Side-chain swaps in a minibinder against a Kribbella PqqD family chaperone

The starting design is a 73-residue minibinder that lays two helices and the long loop between them against its target, a lasso peptide biosynthesis PqqD family chaperone from Kribbella.

Target sequence: MRYTLAPGMSWTDTDEGMVLLNEKSGSYLTLNRTGATVLHGILDGKSPDELIATLQASYPDASERIAADVGQLMTSFEQAGVLRP

Starting binder: SDEEEIEELLEILERNQKKLKNKELEPITIVNPNLGGRSPEPLTEEEIEKIFKLIFKIIQRIKKRIEELRAKQ

The two are predicted to dock like this:
Amino acid sequence: MRYTLAPGMSWTDTDEGMVLLNEKSGSYLTLNRTGATVLHGILDGKSPDELIATLQASYPDASERIAADVGQLMTSFEQAGVLRP
Amino acid sequence: SDEEEIEELLEILERNQKKLKNKELEPITIVNPNLGGRSPEPLTEEEIEKIFKLIFKIIQRIKKRIEELRAKQ
Repeated sequence: MRYTLAPGMSWTDTDEGMVLLNEKSGSYLTLNRTGATVLHGILDGKSPDELIATLQASYPDASERIAADVGQLMTSFEQAGVLRP
Repeated sequence: SDEEEIEELLEILERNQKKLKNKELEPITIVNPNLGGRSPEPLTEEEIEKIFKLIFKIIQRIKKRIEELRAKQ
């Protein structure tokens, strides 16, 4: 499944990750390097499955944890109104 | 309708102008720090600066949109 940035979300990169802002509420979200990596991949058109495979290839010792973490992060992005399916 | 859109935009504009004036920042609640979100850590100076830059850009965009809608008559 592919996701897009929800309408009304703005973002910018930081040295340590990302900052996002909901235009309608004025509320913000900060992401660390891991969260920023995932979100950038989604915005570049990668599916969550593609991101998981890429990260698992890079960090084989954390393979199962990577899949769980990305899945939970995607759920959080949807619930917070950052991404839409 | 254009009138309904202008009313909605004015509410959003006022909200963002207030945040900029009062330096009030409200986080989106993502409470699990193991999921790549940061909460409850304090914002860095860079993060604060970039949040306010985004707010400023949003304010300018909304003002322009309202002007466009009002010019249609």

All structures and binding outcomes here are computed predictions, not measurements.

On the binder's first helix, Ile12, Arg15, Asn16 and Lys19 meet the target's turn from Glu23 to Gly26. The binder's loop makes backbone hydrogen bonds, from Glu26 and Ile28 to target Tyr28, from Gly36 to target Asn32, and from Arg38 to target Thr30. The second helix rests Ile51, Leu54, Ile55 and Ile58 on the strands around target Val19 and Leu21, while its Arg61 forms a salt bridge with target Glu23. Each trial is made on, and compared with, the best design so far, called the parent sequence.

Trial 1, I12Y+L43Y, is predicted to weaken binding greatly. In the parent sequence, Ile12 lies against target Lys24 and Leu43 against target Tyr28. With both tyrosines, the binder cannot be placed reliably, so there are no new contacts to interpret. The rings may be too bulky, but either swap could be responsible, and both are dropped.

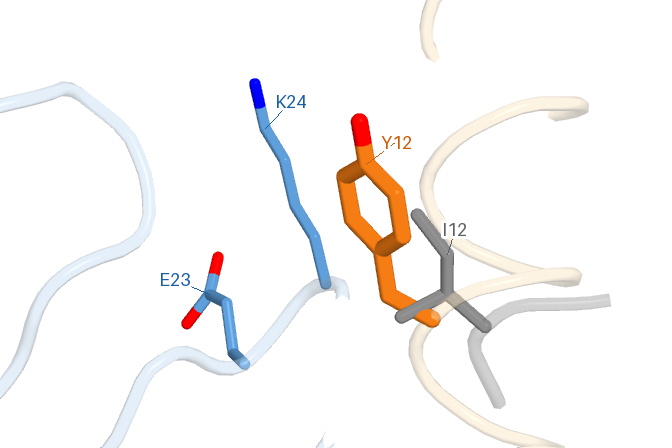
Binder swap I12Y near target Glu23 and Lys24, with the old side chain gray, the new one orange and target residues blue. These views use one predicted model apiece and draw its polar contacts as dashes; the description keeps to bonds found in a majority of the models.

Trial 2 makes I28W+L43W, and predicted binding is much weaker. Binder Ile28 normally sits among target Ser27, Tyr28, Leu29 and Ala80, but the tryptophan variant has no dependable pose and is discarded. Both trials so far put a ring at binder position 43, which suggests, without proving, that room beside target Tyr28 is limited.

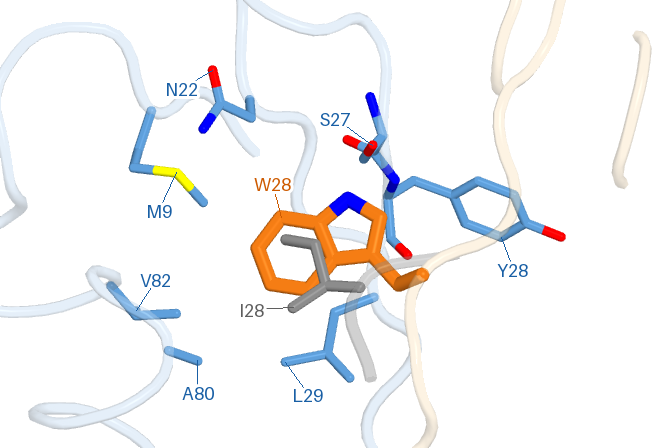
Binder swap I28W amid target Ser27, Tyr28, Leu29 and Ala80.

In trial 3, R15E+G37Q leaves predicted binding about the same. Binder Arg15 hydrogen-bonds to the backbone of target Lys24 and leans on Ser25, whereas the glutamate finds no lasting partner. Binder Gln37 only grazes target Asn32, much as the glycine grazed Thr30 and Leu31. The arginine's contacts appear dispensable, and the parent sequence stands.

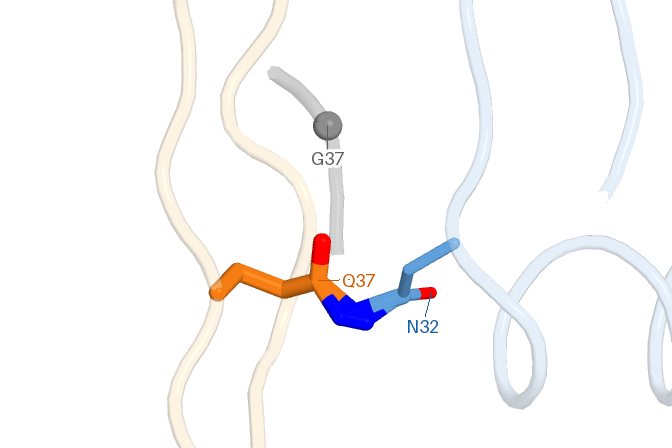
Binder swap G37Q beside target Asn32, with the old binder overlaid on the new pose.

Trial 4, I28F+I30V, makes little difference to predicted binding. Binder Phe28 keeps the isoleucine's contacts and also reaches target Met9 and Asn22. Binder Val30, shorter than the isoleucine that rested on target Leu29 and Ser76, only brushes Leu29 and Ala80. A gain may offset a loss, or neither may matter much. Neither swap is kept.

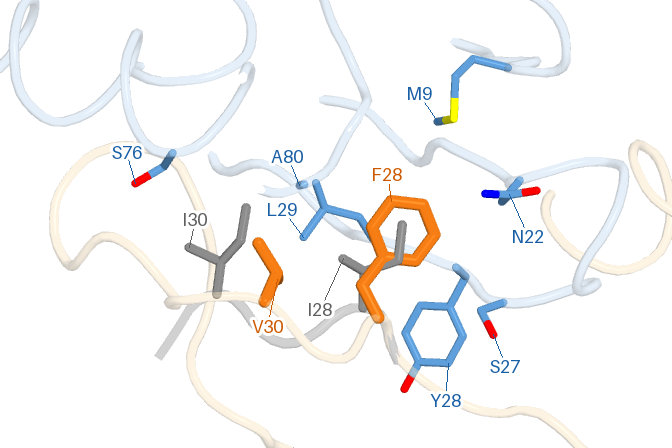
Binder swaps I28F+I30V with target Met9, Asn22, Leu29, Ser76 and Ala80.

Trial 5, G37I+R38K, is predicted to strengthen binding greatly. Where binder Gly37 hardly met the target, isoleucine packs against target Leu29, Leu31 and Leu73. Binder Lys38 retains the backbone bond to target Thr30 and lies along Thr30, Leu31 and Asn32. Hydrogen bonds also form from binder Asn34 to target Ser76 and from the backbone of binder Pro40 to target Tyr28, though binder Ile28 and Ile30 lose some packing. Covering the hydrophobic leucine patch is a plausible cause, but the swaps are not tested separately. Both enter the parent sequence.

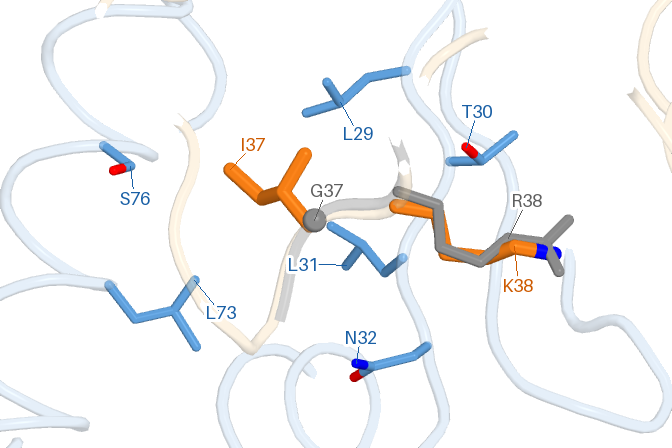
Binder swaps G37I+R38K with target Leu29, Thr30, Leu31, Asn32 and Leu73.

With L25I+K38M in trial 6, predicted binding is far weaker. Binder position 25 still touches target Tyr28. Binder Met38 keeps its hold on target Thr30 but trades Leu31 and Asn32 for Leu29, and the recently gained hydrogen bonds of binder Asn34 and Pro40 disappear. Either swap may have shifted the loop, and the pair is set aside.

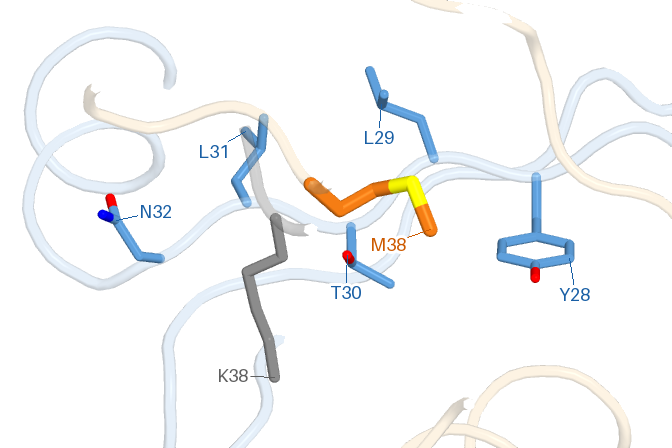
Binder swap K38M along target residues Tyr28 to Asn32.

Trial 7 is K50P alone, which is predicted to weaken binding sharply. Binder Lys50 rests on target Thr12 and hydrogen-bonds to the Asp13 backbone, while proline touches only target Thr14. Nearby, binder Glu46 loses its bond to the backbone of target Asp15. Proline lacks an amide hydrogen, so it probably distorts the helix besides removing the lysine's reach. Lysine stays.

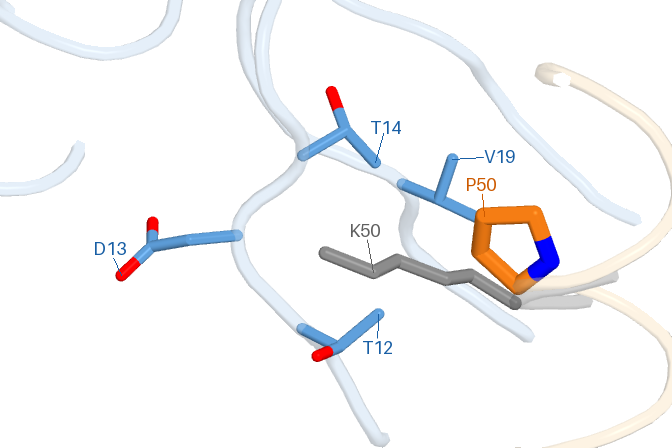
Binder swap K50P near target Thr12, Asp13, Thr14 and Val19.

Trial 8 introduces N34P, and predicted binding is stronger. Binder Asn34 touched target Leu73 and hydrogen-bonded to Ser76 and the Gln72 backbone. Proline gives up those bonds and packs against the same residues. In a loop, its ring may limit flexibility while offering a compact nonpolar surface to the target's helix. Pro34 joins the parent sequence.

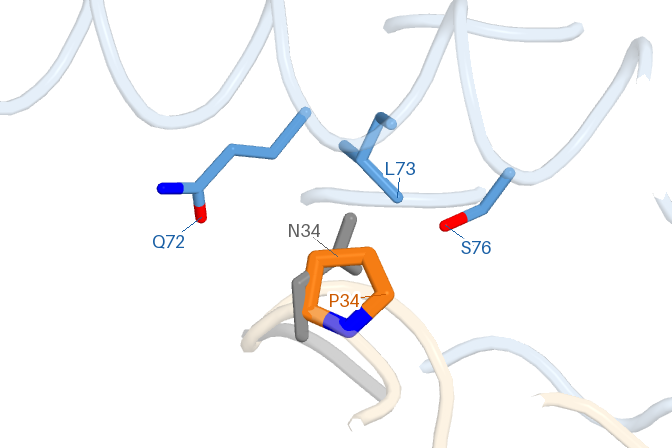
Binder swap N34P facing target Gln72, Leu73 and Ser76.

In trial 9, E46Y is predicted to weaken binding. Tyrosine removes a like-charge pairing with target Asp15 and still touches Thr14 and Asp15. However, the glutamate's hydrogen bond to the Asp15 backbone goes, and binder Glu47 comes away from target Val19 and Thr30. Those losses seem to outweigh any relief from repulsion, and the binder keeps Glu46.

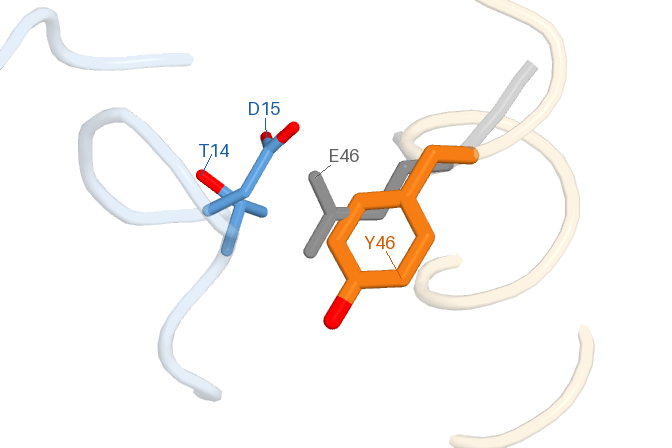
Binder swap E46Y beside target Thr14 and Asp15.

Trial 10, I28Y+E46S, gives weaker predicted binding and is not kept. Binder Tyr28 adds hydrogen bonds to target Asn22 and the Ala80 backbone, but the short binder Ser46 scarcely reaches target Asp15. As in trial 9, the glutamate's hydrogen bond is lost and binder Glu47 leaves target Val19, which points tentatively to position 46.

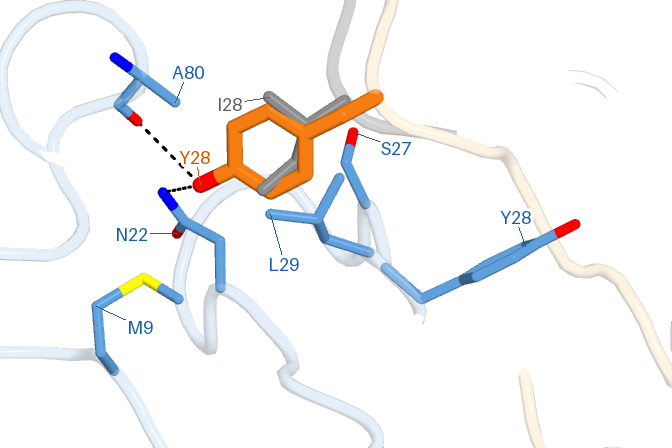
Binder swap I28Y among target Asn22, Ser27, Tyr28, Leu29 and Ala80.

For trial 11, E26Y+R61L, predicted binding is much weaker. Binder Tyr26 preserves the backbone pairing with target Tyr28, while binder Leu61 cannot replace the arginine's salt bridge to target Glu23 and makes no persistent contact. The missing charge pair is the visible change, although a cost from the tyrosine cannot be excluded. Both swaps are dropped.

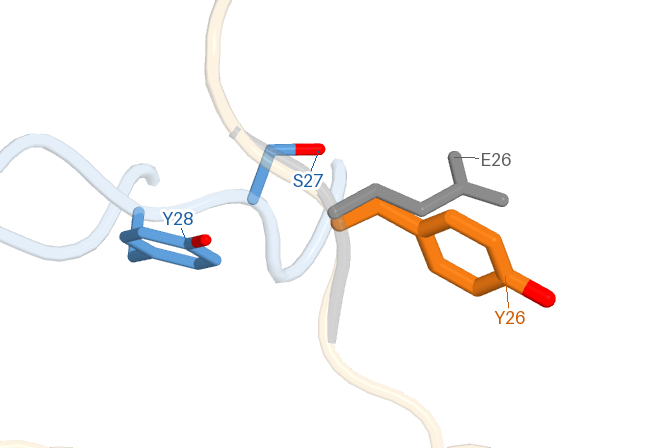
Binder swap E26Y next to target Ser27 and Tyr28.

Trial 12 combines L25M+I55V and is predicted to weaken binding. Binder Met25 meets target Tyr28 as the leucine did, but binder Val55 almost loses touch with target Leu21. Removing a carbon may loosen this hydrophobic contact, though that effect is not isolated. The parent sequence is unchanged.

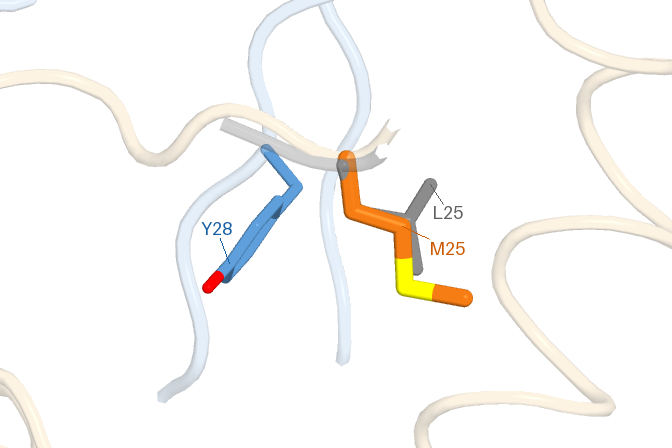
Binder swap L25M beside target Tyr28.

Trial 13, I12L, leaves predicted binding essentially level. The leucine touches target Glu23 as well as Lys24, while binder Arg15 slips off target Ser25. This site seems to accept either branching pattern at the same side-chain size, and isoleucine is retained.

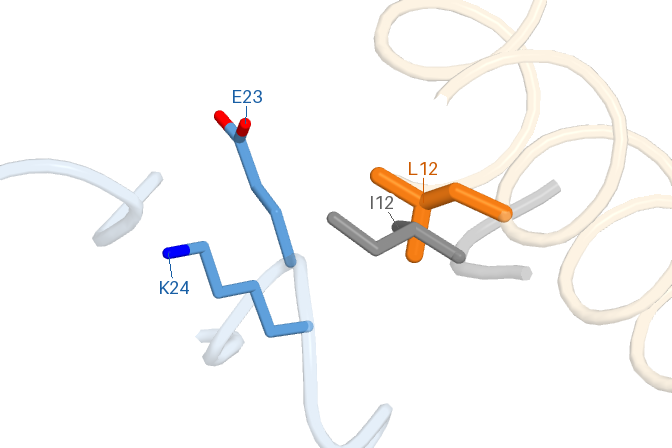
Binder swap I12L against target Glu23 and Lys24.

After I28E+P34N in trial 14, predicted binding is about the same. Binder Glu28 keeps the backbone bond to target Tyr28 and contacts Leu29 and Ala80. The restored binder Asn34 exchanges proline's packing for a hydrogen bond to target Ser76, and binder Val31 settles on target Ser76 and Ala80. Such rearrangement may compensate for undoing trial 8. The parent sequence keeps Ile28 and Pro34.

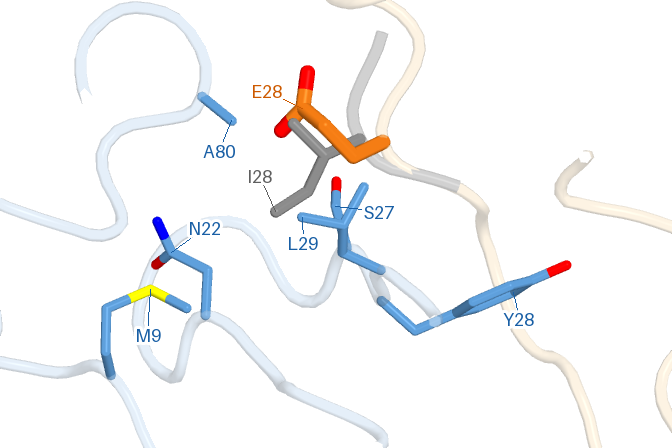
Binder swap I28E near target Ser27, Tyr28, Leu29 and Ala80.

Trial 15, L54F, is predicted to weaken binding. Binder Leu54 fits against target Ser10, Trp11, Thr12 and Leu21, and phenylalanine keeps these while adding Val19. Meanwhile binder Glu47 comes close to the like-charged target Glu16. The larger ring may seat the helix less comfortably despite touching more of the target. Leucine stays.

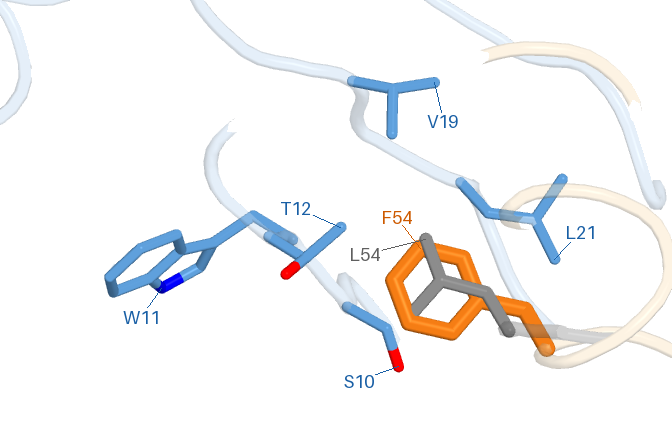
Binder swap L54F over target Ser10, Trp11, Thr12, Val19 and Leu21.

Trial 16 makes N16L+I55M, and predicted binding is stronger. Binder Leu16 loses the asparagine's hydrogen bond to the backbone of target Glu23 and only skims that turn. Binder Met55 rests on target Leu21 as isoleucine did, and binder Leu25 leaves target Tyr28. These contacts do not explain the gain. Leucine and methionine both favor helices, which might help. The pair is carried into the parent sequence.

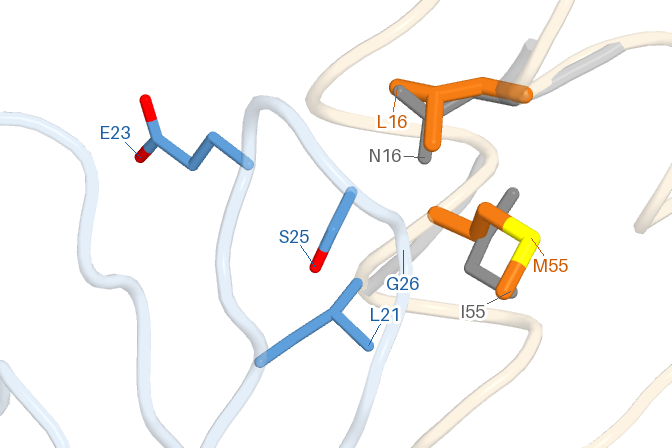
Binder swaps N16L+I55M with target Leu21, Glu23, Ser25 and Gly26.

In trial 17, L35P+K38D has no clear effect on predicted binding and is not adopted. Binder Pro35 sits more fully against target Asp69 than leucine did, and its backbone bonds to target Asn32. Binder Asp38 loses target Leu31 but keeps Thr30 and Asn32, including the backbone bond. A positive charge at position 38 therefore looks unnecessary, at least alongside this proline.

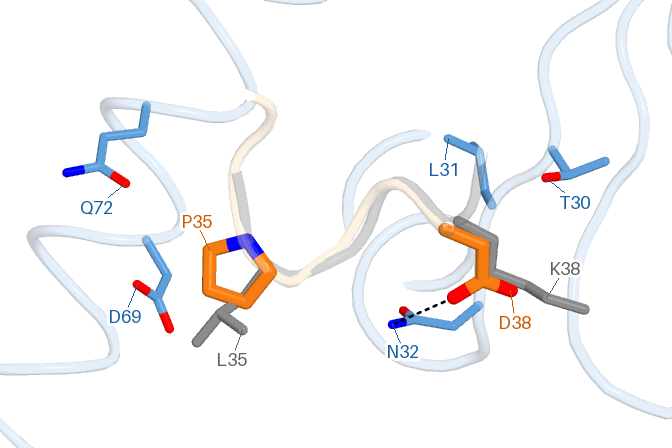
Binder swaps L35P+K38D with target Thr30, Leu31, Asn32 and Asp69.

Trial 18, E26W+G36Q, is predicted to weaken binding severely. Binder Trp26 still pairs with the backbone of target Tyr28, but binder Gln36 loses the glycine's backbone bond to target Asn32 and finds no substitute. The loop may need a conformation that glycine adopts easily. However, trial 11 also put a ring at position 26, so either swap could be at fault. Neither is kept.

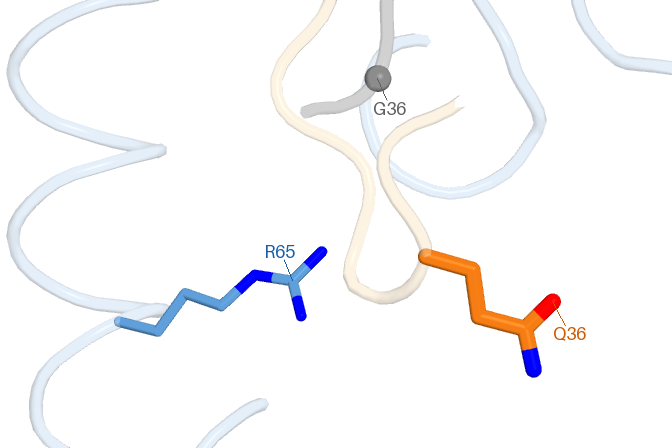
Binder swap G36Q and target Arg65, with the old binder overlaid on the new pose.

With I51V+I58L in trial 19, predicted binding barely moves. Binder Val51 still reaches target Val19 and Tyr28. Binder Leu58 keeps target Glu23 but loses Leu21, while binder Leu54 picks up target Val19. The helix face appears to absorb these conservative swaps, and the parent sequence stands.

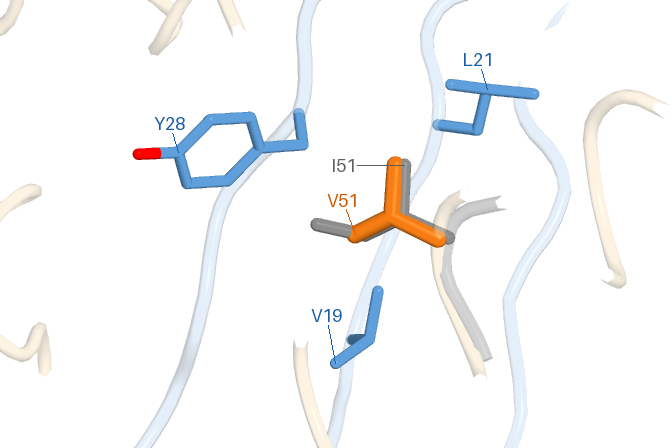
Binder swap I51V near target Val19, Leu21 and Tyr28.

The best design overall comes from trial 16 and carries N16L+N34P+G37I+R38K+I55M. Its predicted binding is far stronger than that of the starting design, and its interface is modelled with confidence.

Final binder: SDEEEIEELLEILERLQKKLKNKELEPITIVNPPLGIKSPEPLTEEEIEKIFKLMFKIIQRIKKRIEELRAKQ

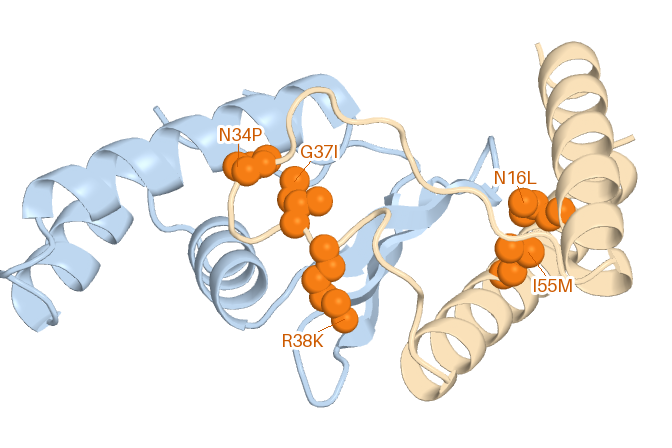
The final complex, with the target pale blue, the binder pale orange and side chains that differ from the start as orange spheres.

The predictions favor a binder whose loop makes backbone bonds to target Tyr28, Thr30 and Asn32 through positions 26, 28, 36 and 38, and adds nonpolar packing around target Leu73. Binder Ile37 with Lys38 gives the largest gain, and Pro34 adds to it. Binder position 28 accepts phenylalanine or glutamate in the pairs tried, so its backbone may matter more than its side chain.

Along the binder's second helix, the predictions favor aliphatic residues at 51, 54, 55 and 58 over target Val19 and Leu21, with leucine at 54 and methionine at 55, the latter tested together with Leu16. Long polar side chains flank this face: binder Glu46 and Lys50 bond to the target backbone at Asp15 and Asp13, and binder Arg61 pairs with target Glu23.

The clearest things to avoid in the binder are proline at 50, tyrosine at 46 and phenylalanine at 54. On the less certain evidence of paired swaps, the predictions also disfavor aromatic rings at 26 and 43, methionine at 38, a shorter side chain at 55, and replacing Gly36 or Arg61.